Side-chain substitutions in a minibinder for a Luteibacter DUF4279 protein

The target is a DUF4279 domain-containing protein from Luteibacter.

Target sequence: MTDASLPDADLRQRAPRVRASFRLTSDRHLVDHLKDQLGLEAAHTWQKGDLDDTAINQRRAHGWCLRMPEQRTYTTDTALRELLDALRPRQDEIVTAIKALELDAHFHLDVEVHAGHLPACFWSDANIRAVAIYGASLHAQLIDAPAEGQPADQSMPVSSLAASDIME

Starting binder sequence: MGKLTITFDVSKLSDEQIKKISKEIYKVFKKWTKLGLKGPNVHIFSDDPKKLEKFLKEFKKLLEN

A model of the two together, with the target as the first chain:
Amino acid sequence: MTDASLPDADLRQRAPRVRASFRLTSDRHLVDHLKDQLGLEAAHTWQKGDLDDTAINQRRAHGWCLRMPEQRTYTTDTALRELLDALRPRQDEIVTAIKALELDAHFHLDVEVHAGHLPACFWSDANIRAVAIYGASLHAQLIDAPAEGQPADQSMPVSSLAASDIME
Amino acid sequence: MGKLTITFDVSKLSDEQIKKISKEIYKVFKKWTKLGLKGPNVHIFSDDPKKLEKFLKEFKKLLEN
């Protein structure tokens, strides 16, 4: 008995889980006021020394973060675009705050890969340019999903290599 | 400011999948650099050193072109 093809719905169930977020951090300046000033209701803030979401680690810097809902997609560019769209109404205010408070800005794409079903990692020129407007770093982390849907613990393989050492 | 970090676990990928993902990451690396943004960092993890070597070999070929 063979199944000659998988249904489209089954392929979607195996798609990576993608969580996109944008962070503004400062080791020195409090950023709690940004929650009201930027008016993005889903955003949250913390102070240096607060316990993180795991309740194990203390925050090393003050922070403000907008976190998008998790989605299943083979295209991380879609997740990035949706985050950029959510920030767009406040882009000028965010850039001004980054400059005024010397904030570090970070885009994060956390990707859980299921059963070797890889996402497309390419990002459009438009989305890369939009990230650059914030002067931000972009961090994409792709990890294997744990069995039974439990969140992956941060585990490092036995060895790792950095491609940046080859060429810039 | 303005840097790209890609972290990727290739432990369960076949050699052909590693070749494919190397090309995709290279395309992003090239776009990031073309926009004048600073050096992307690509960190590859595996419990199999042969897979790490495969990725770096394929990525180095792309950089030479």

All structures and binding outcomes here are computational predictions, and none has been measured.

The first variant combines T5F, Q17K, F45N and F59L, and is predicted to weaken binding relative to the starting design, which stays the running best. Beforehand, T5 in the binder's first strand pairs through its backbone with target L138 and A140, and Q17 in the first helix hydrogen-bonds to the backbone of target G116. F45 in the second strand rests on target M156 and S160, while F59 in the second helix has no steady partner. The variant cannot be placed reliably on the target, so its contacts are unknown.

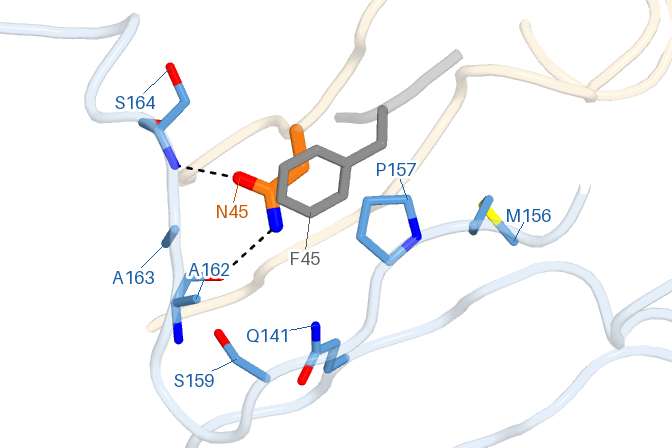
F45N near target M156, P157 and S159, with the old side chain gray, the new one orange and target residues blue. Throughout, dashed lines are the polar contacts of just the one model drawn; the text follows the consensus of the predictions, so the two can differ.

Engineered into the running best, K3G, T7L, L13D and V28I loosen predicted binding. Binder K3 and T7 belong to the paired strand, loop residue L13 lies against target L118, and V28 in the first helix meets target F122 and W123. No dependable complex emerges. Glycine may make the strand too flexible, and aspartate is a poor partner for leucine, but both explanations are inferences.

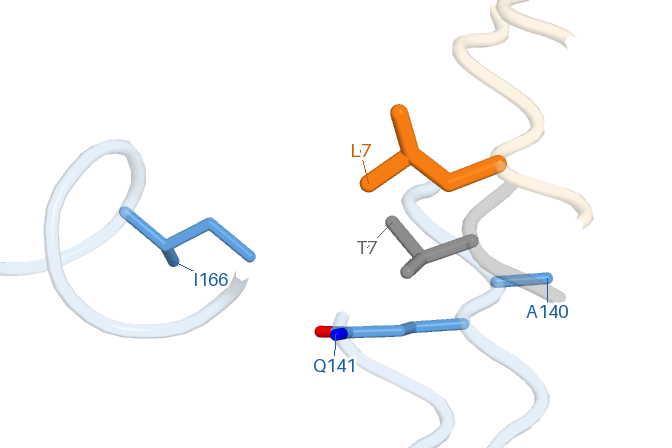
T7L beside target A140 and Q141.

In the calculations, K12Y, L13I, E24R and K31A appear to compromise binding. The binder's loop residues K12 and L13 originally touch target D144 and L118. In its first helix, E24 hydrogen-bonds to the backbone of target C121, while K31 bonds to the backbone of target W123, forms a salt bridge with D125 and leans on I128. Alanine cannot supply those polar links, though the variant's placement is too uncertain to assign blame.

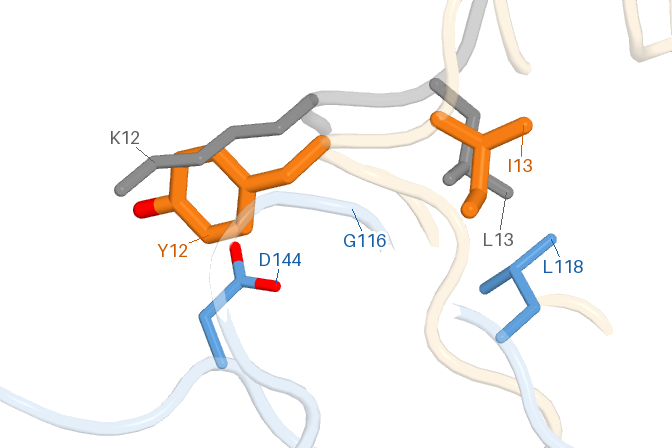
K12Y and L13I near target L118 and D144, with the variant laid onto the earlier design's pose.

K31E with L63E is predicted to weaken binding. The first substitution puts a negative charge where the binder faced target D125. The second puts one in the second helix, where leucine lay against target I166 and M167. Charge repulsion and lost hydrophobic contact are both plausible, but there is no trustworthy pose to confirm either.

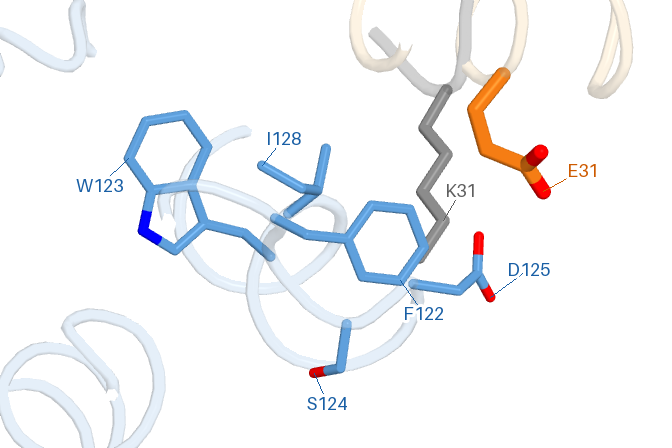
K31E beside target W123, D125 and I128.

Introduced into the running best, K3Y and P40A greatly tighten predicted binding, and both are carried forward. Binder Y3 keeps the backbone pairing with target L138, adds a backbone hydrogen bond to S137, and lies against S137 and H139. A broad aromatic ring plausibly covers this strand surface better than a flexible lysine. In the second strand, A40 grazes target S164, D165 and I166, where proline had no steady contact. Elsewhere, binder I21 reaches target L118, and binder E24 loses its hydrogen bond. Either substitution may contribute to the gain.

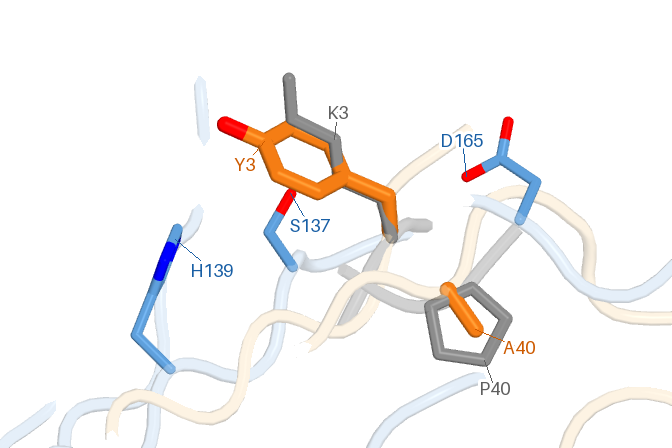
K3Y and P40A with target S137, H139 and D165.

As modelled, T7F with F45M appears to compromise binding severely. In the running best, T7 pairs with the backbone of target A140 and L142 and sits against Q141, while binder F45 meets target P157 and S160. Exchanging a small, strand-favoring threonine for a bulky ring might disturb the pairing, but without a reliable pose this cannot be separated from the change at position 45.

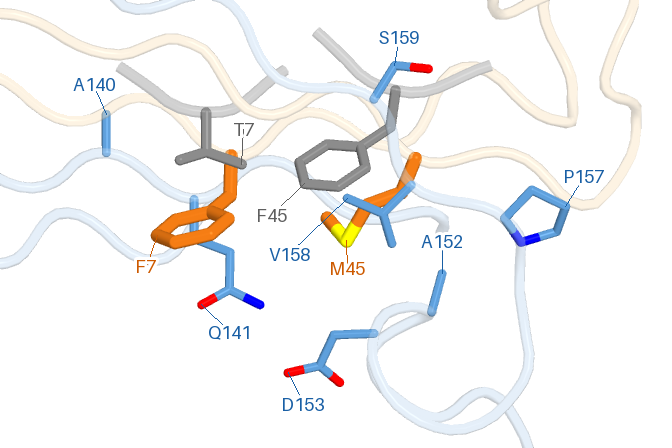
T7F and F45M near target A140, Q141, P157 and V158.

G2S, Y3K, L4V and K31E are predicted to weaken binding sharply. Binder G2 only skims the target, but the other substitutions remove the ring over target S137 and H139, shorten the side chain against W123 and L138, and reverse the charge facing D125. The model finds no convincing arrangement, and several losses may be adding together.

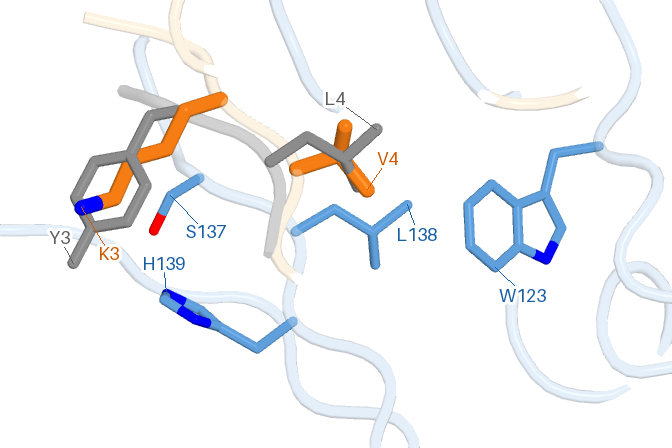
Y3K and L4V with target W123, S137, L138 and H139.

Built into the running best, G2S, T7L, D9L and L35E loosen computed binding. Binder S2 gains a hydrogen bond to the backbone of target G135, and L7 retains threonine's contacts. At the end of the first strand, L9 removes a like charge near target D144, bonds to that residue's backbone and touches I143 and M156. In the first helix, E35 adds a salt bridge with target R129. Among other shifts, binder F8, K12 and K31 lose their packing against target L118, D144 and I128, respectively. These losses may outweigh the local gains, though the contacts give no clear explanation.

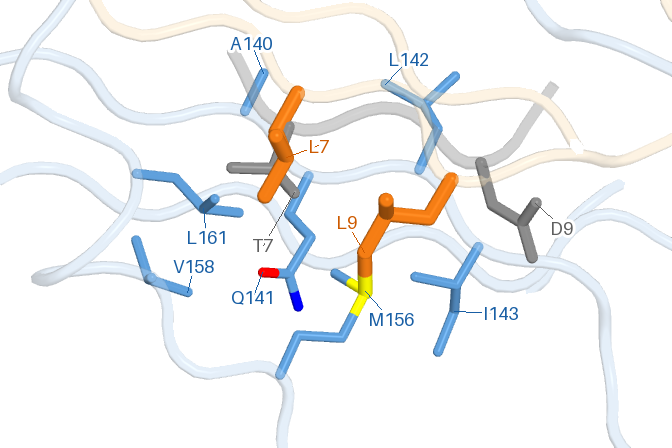
D9L and T7L near target Q141, L142, I143 and M156.

By prediction, L13Y with K31R appears to compromise binding heavily. Both enlarge a side chain already in contact: binder L13 against target L118, and binder K31 against target W123, D125 and I128. Arginine keeps the positive charge, so a poor fit of tyrosine in the loop is a reasonable suspicion. The variant has no well-defined pose in which to check it.

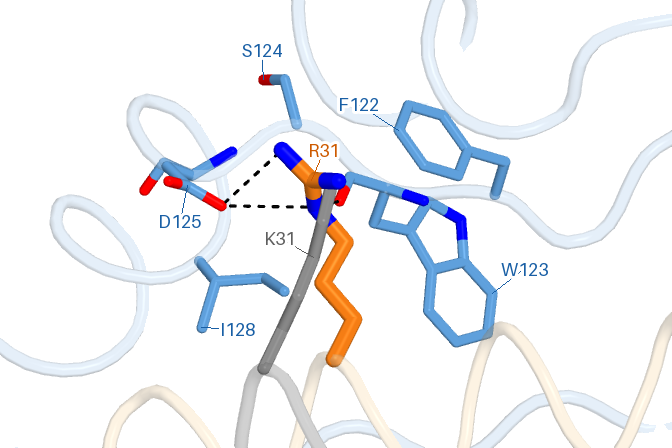
K31R near target W123, D125 and I128.

E24Q with D47S is predicted to strengthen binding greatly, and this variant becomes the running best. Binder E24 had been only brushing target F122, whereas Q24 rests on target C121 and hydrogen-bonds to its backbone. An amide can donate a hydrogen bond, which a charged carboxylate cannot, and this may suit the target loop. At binder loop position 47, a faint contact moves from target V158 to P157. Binder Q17 and V28 also gain packing on target L118 and C121, respectively. The contacts point toward Q24, although both substitutions remove a negative charge and neither is tested alone.

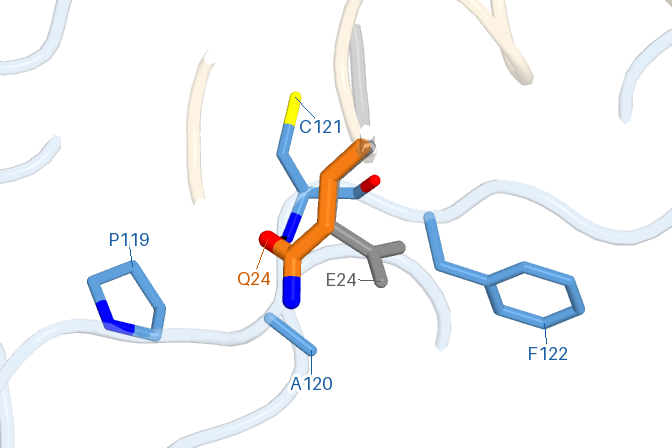
E24Q beside target C121 and F122.

Engineered into the running best, Y3K and T33S loosen predicted binding. Binder K3 retains the backbone hydrogen bonds to target S137 and L138 but gives up the ring's packing on S137 and H139. Position 33, in the first helix, has no steady target contact with either side chain. The likeliest inference is that tyrosine contributes something beyond strand pairing.

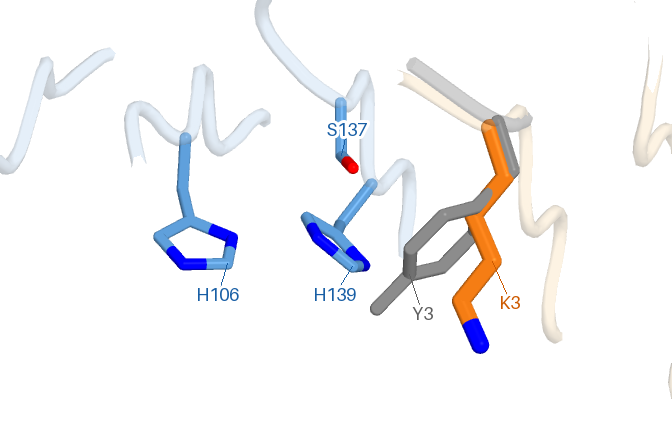
Y3K beside target H106, S137 and H139.

In the model, Y3K with N41E appears to compromise binding. The packing on target S137 and H139 again disappears. In the second strand, N41 lay against target D165, while E41 merely grazes L161, perhaps because like charges keep apart. Binder A40 and V42 gain backbone hydrogen bonds to target A163 and L161, but these do not make up the difference.

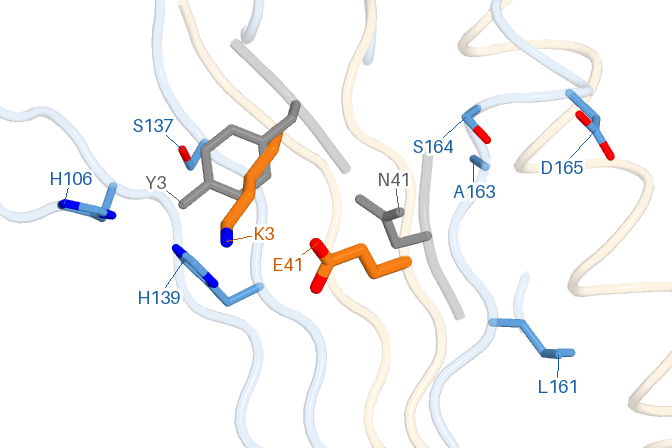
Y3K and N41E with target S137, H139, L161 and D165.

Y3K with Q24K is expected to weaken binding by a large margin. Besides the loss of the ring, binder K24 makes no lasting contact where glutamine held target C121. The drop exceeds those of the preceding two variants, which suggests that Q24 matters in its own right. Lysine can also donate hydrogen bonds, so glutamine's length or neutrality may be what fits.

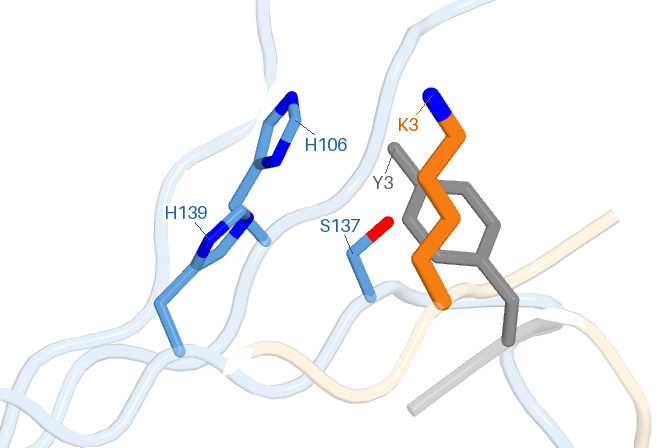
Y3K with target S137 and H139.

Placed in the running best, F8I, V28A, L37K and I44V tighten predicted binding, and all are carried forward. In the first strand, I8 keeps contact with target L142 but releases L118. Binder A28 stays on target W123 and leaves C121, which I21 and I25 of the same helix now touch. Loop residue K37 loses leucine's contact with target A132, and V44 in the second strand remains marginal. Smaller side chains at positions 8 and 28 may let the helix settle against the target loop, though no single substitution can be credited.

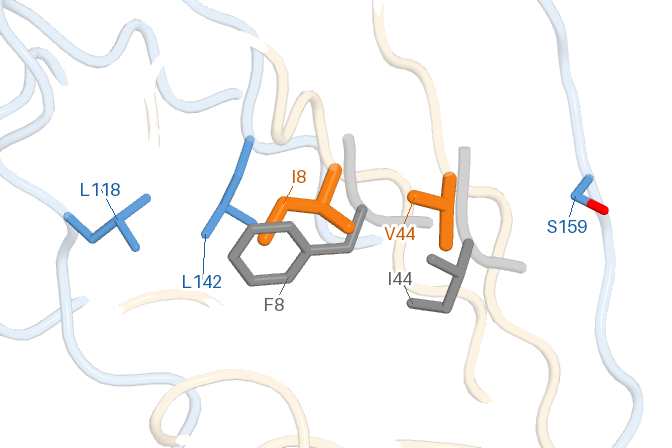
I44V and F8I near target L118, L142 and S159.

According to the calculations, I8V, N41L, H43Q and S47M appear to compromise binding. Binder V8 still meets target L142, and M47 meets M156 as serine did. In the second strand, L41 gains contact with target S164, while position 43 trades a glancing touch on target S160 for one on A163. These contacts do not account for the decline.

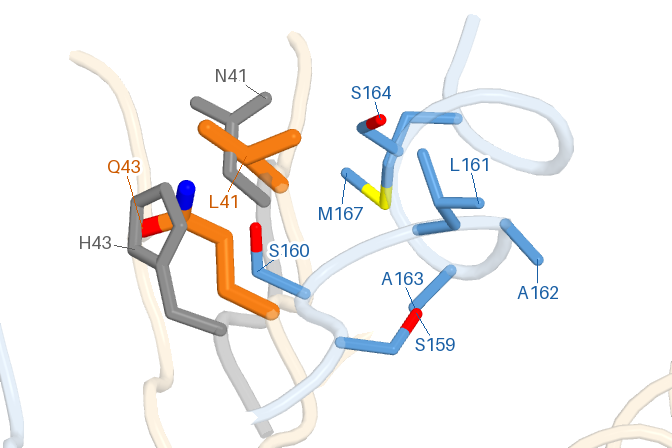
N41L and H43Q near target S160, A163 and S164.

D9N with K31R is predicted to leave binding essentially unchanged, so the running best stands. Binder N9 keeps its pairing with target L142, removes a negative charge near D153 and hydrogen-bonds to D144. Binder R31 preserves the bond to target W123 and the salt bridge with D125, while its packing moves to F122. Either positive side chain thus seems workable here, which casts further suspicion on L13Y in the earlier pairing.

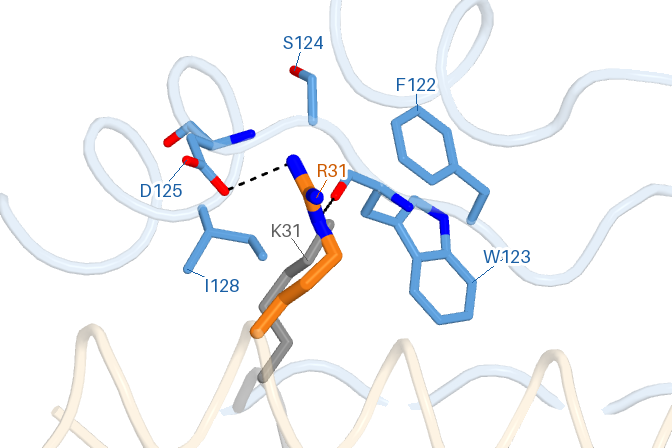
K31R with target F122, W123 and D125.

Added to the running best, T33N and F45H roughly preserve predicted binding and are not carried forward. Binder N33 just reaches target M167, where threonine had no steady partner. Binder H45 settles on target V158, which phenylalanine only brushed, while binder L4 loses contact with target W123. These changes may be minor or may offset each other.

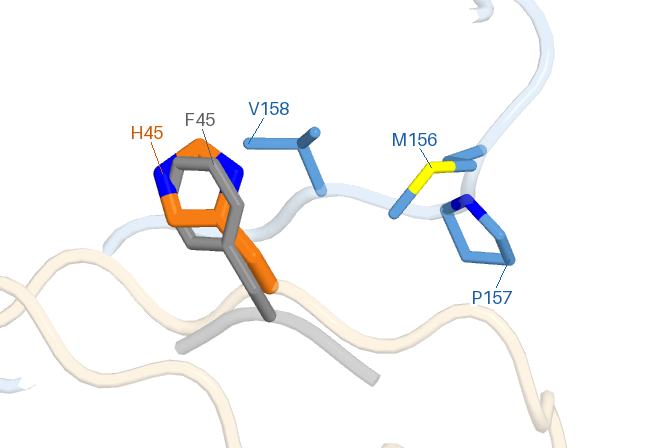
F45H near target M156, P157 and V158.

The best design overall carries K3Y, F8I, E24Q, V28A, L37K, P40A, I44V and D47S, and is predicted to bind far better than the starting design.

Final binder sequence: MGYLTITIDVSKLSDEQIKKISKQIYKAFKKWTKLGKKGANVHVFSSDPKKLEKFLKEFKKLLEN

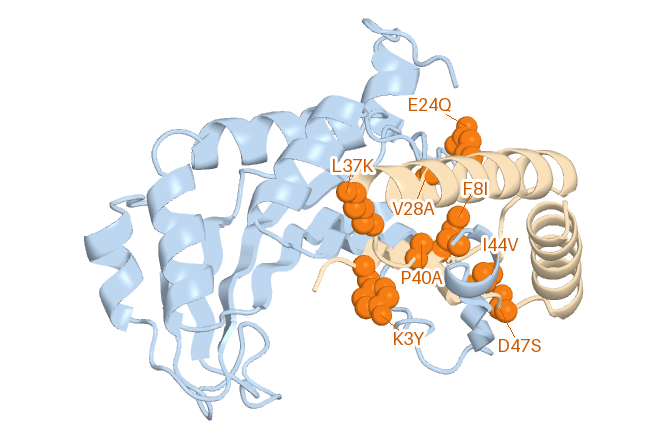
The final complex, with the target pale blue, the binder pale orange and side chains that differ from the start as orange spheres.

The predictions favor a binder that pairs a strand with target L138, A140 and L142 through the backbone of binder positions 3, 5, 7 and 9. On that strand they favor tyrosine at 3, beside target S137, and aliphatic side chains at 4, 6 and 8 against target W123, L138 and L142. Binder L13 and I21 cover target L118.

In the first helix, the favored arrangement has a neutral amide at 24 for the backbone of target C121, isoleucines at 21 and 25 against that residue, and a small side chain at 28. A positive residue at 31 faces target D125, while binder W32 and L35 cover target I128. In the second helix, L56 and L63 supply hydrophobic contact with target L161 and I166.

The predictions disfavor variants with lysine at 3 or 24, without the positive charge at 31, with T7 or L13 replaced, or with glutamate at 35 or 63. Each of these changes came with others, so they are cautions drawn from combinations. An added salt bridge or hydrogen bond does not by itself ensure better predicted binding, and the favored designs keep both the paired strand and the first helix seated on the target.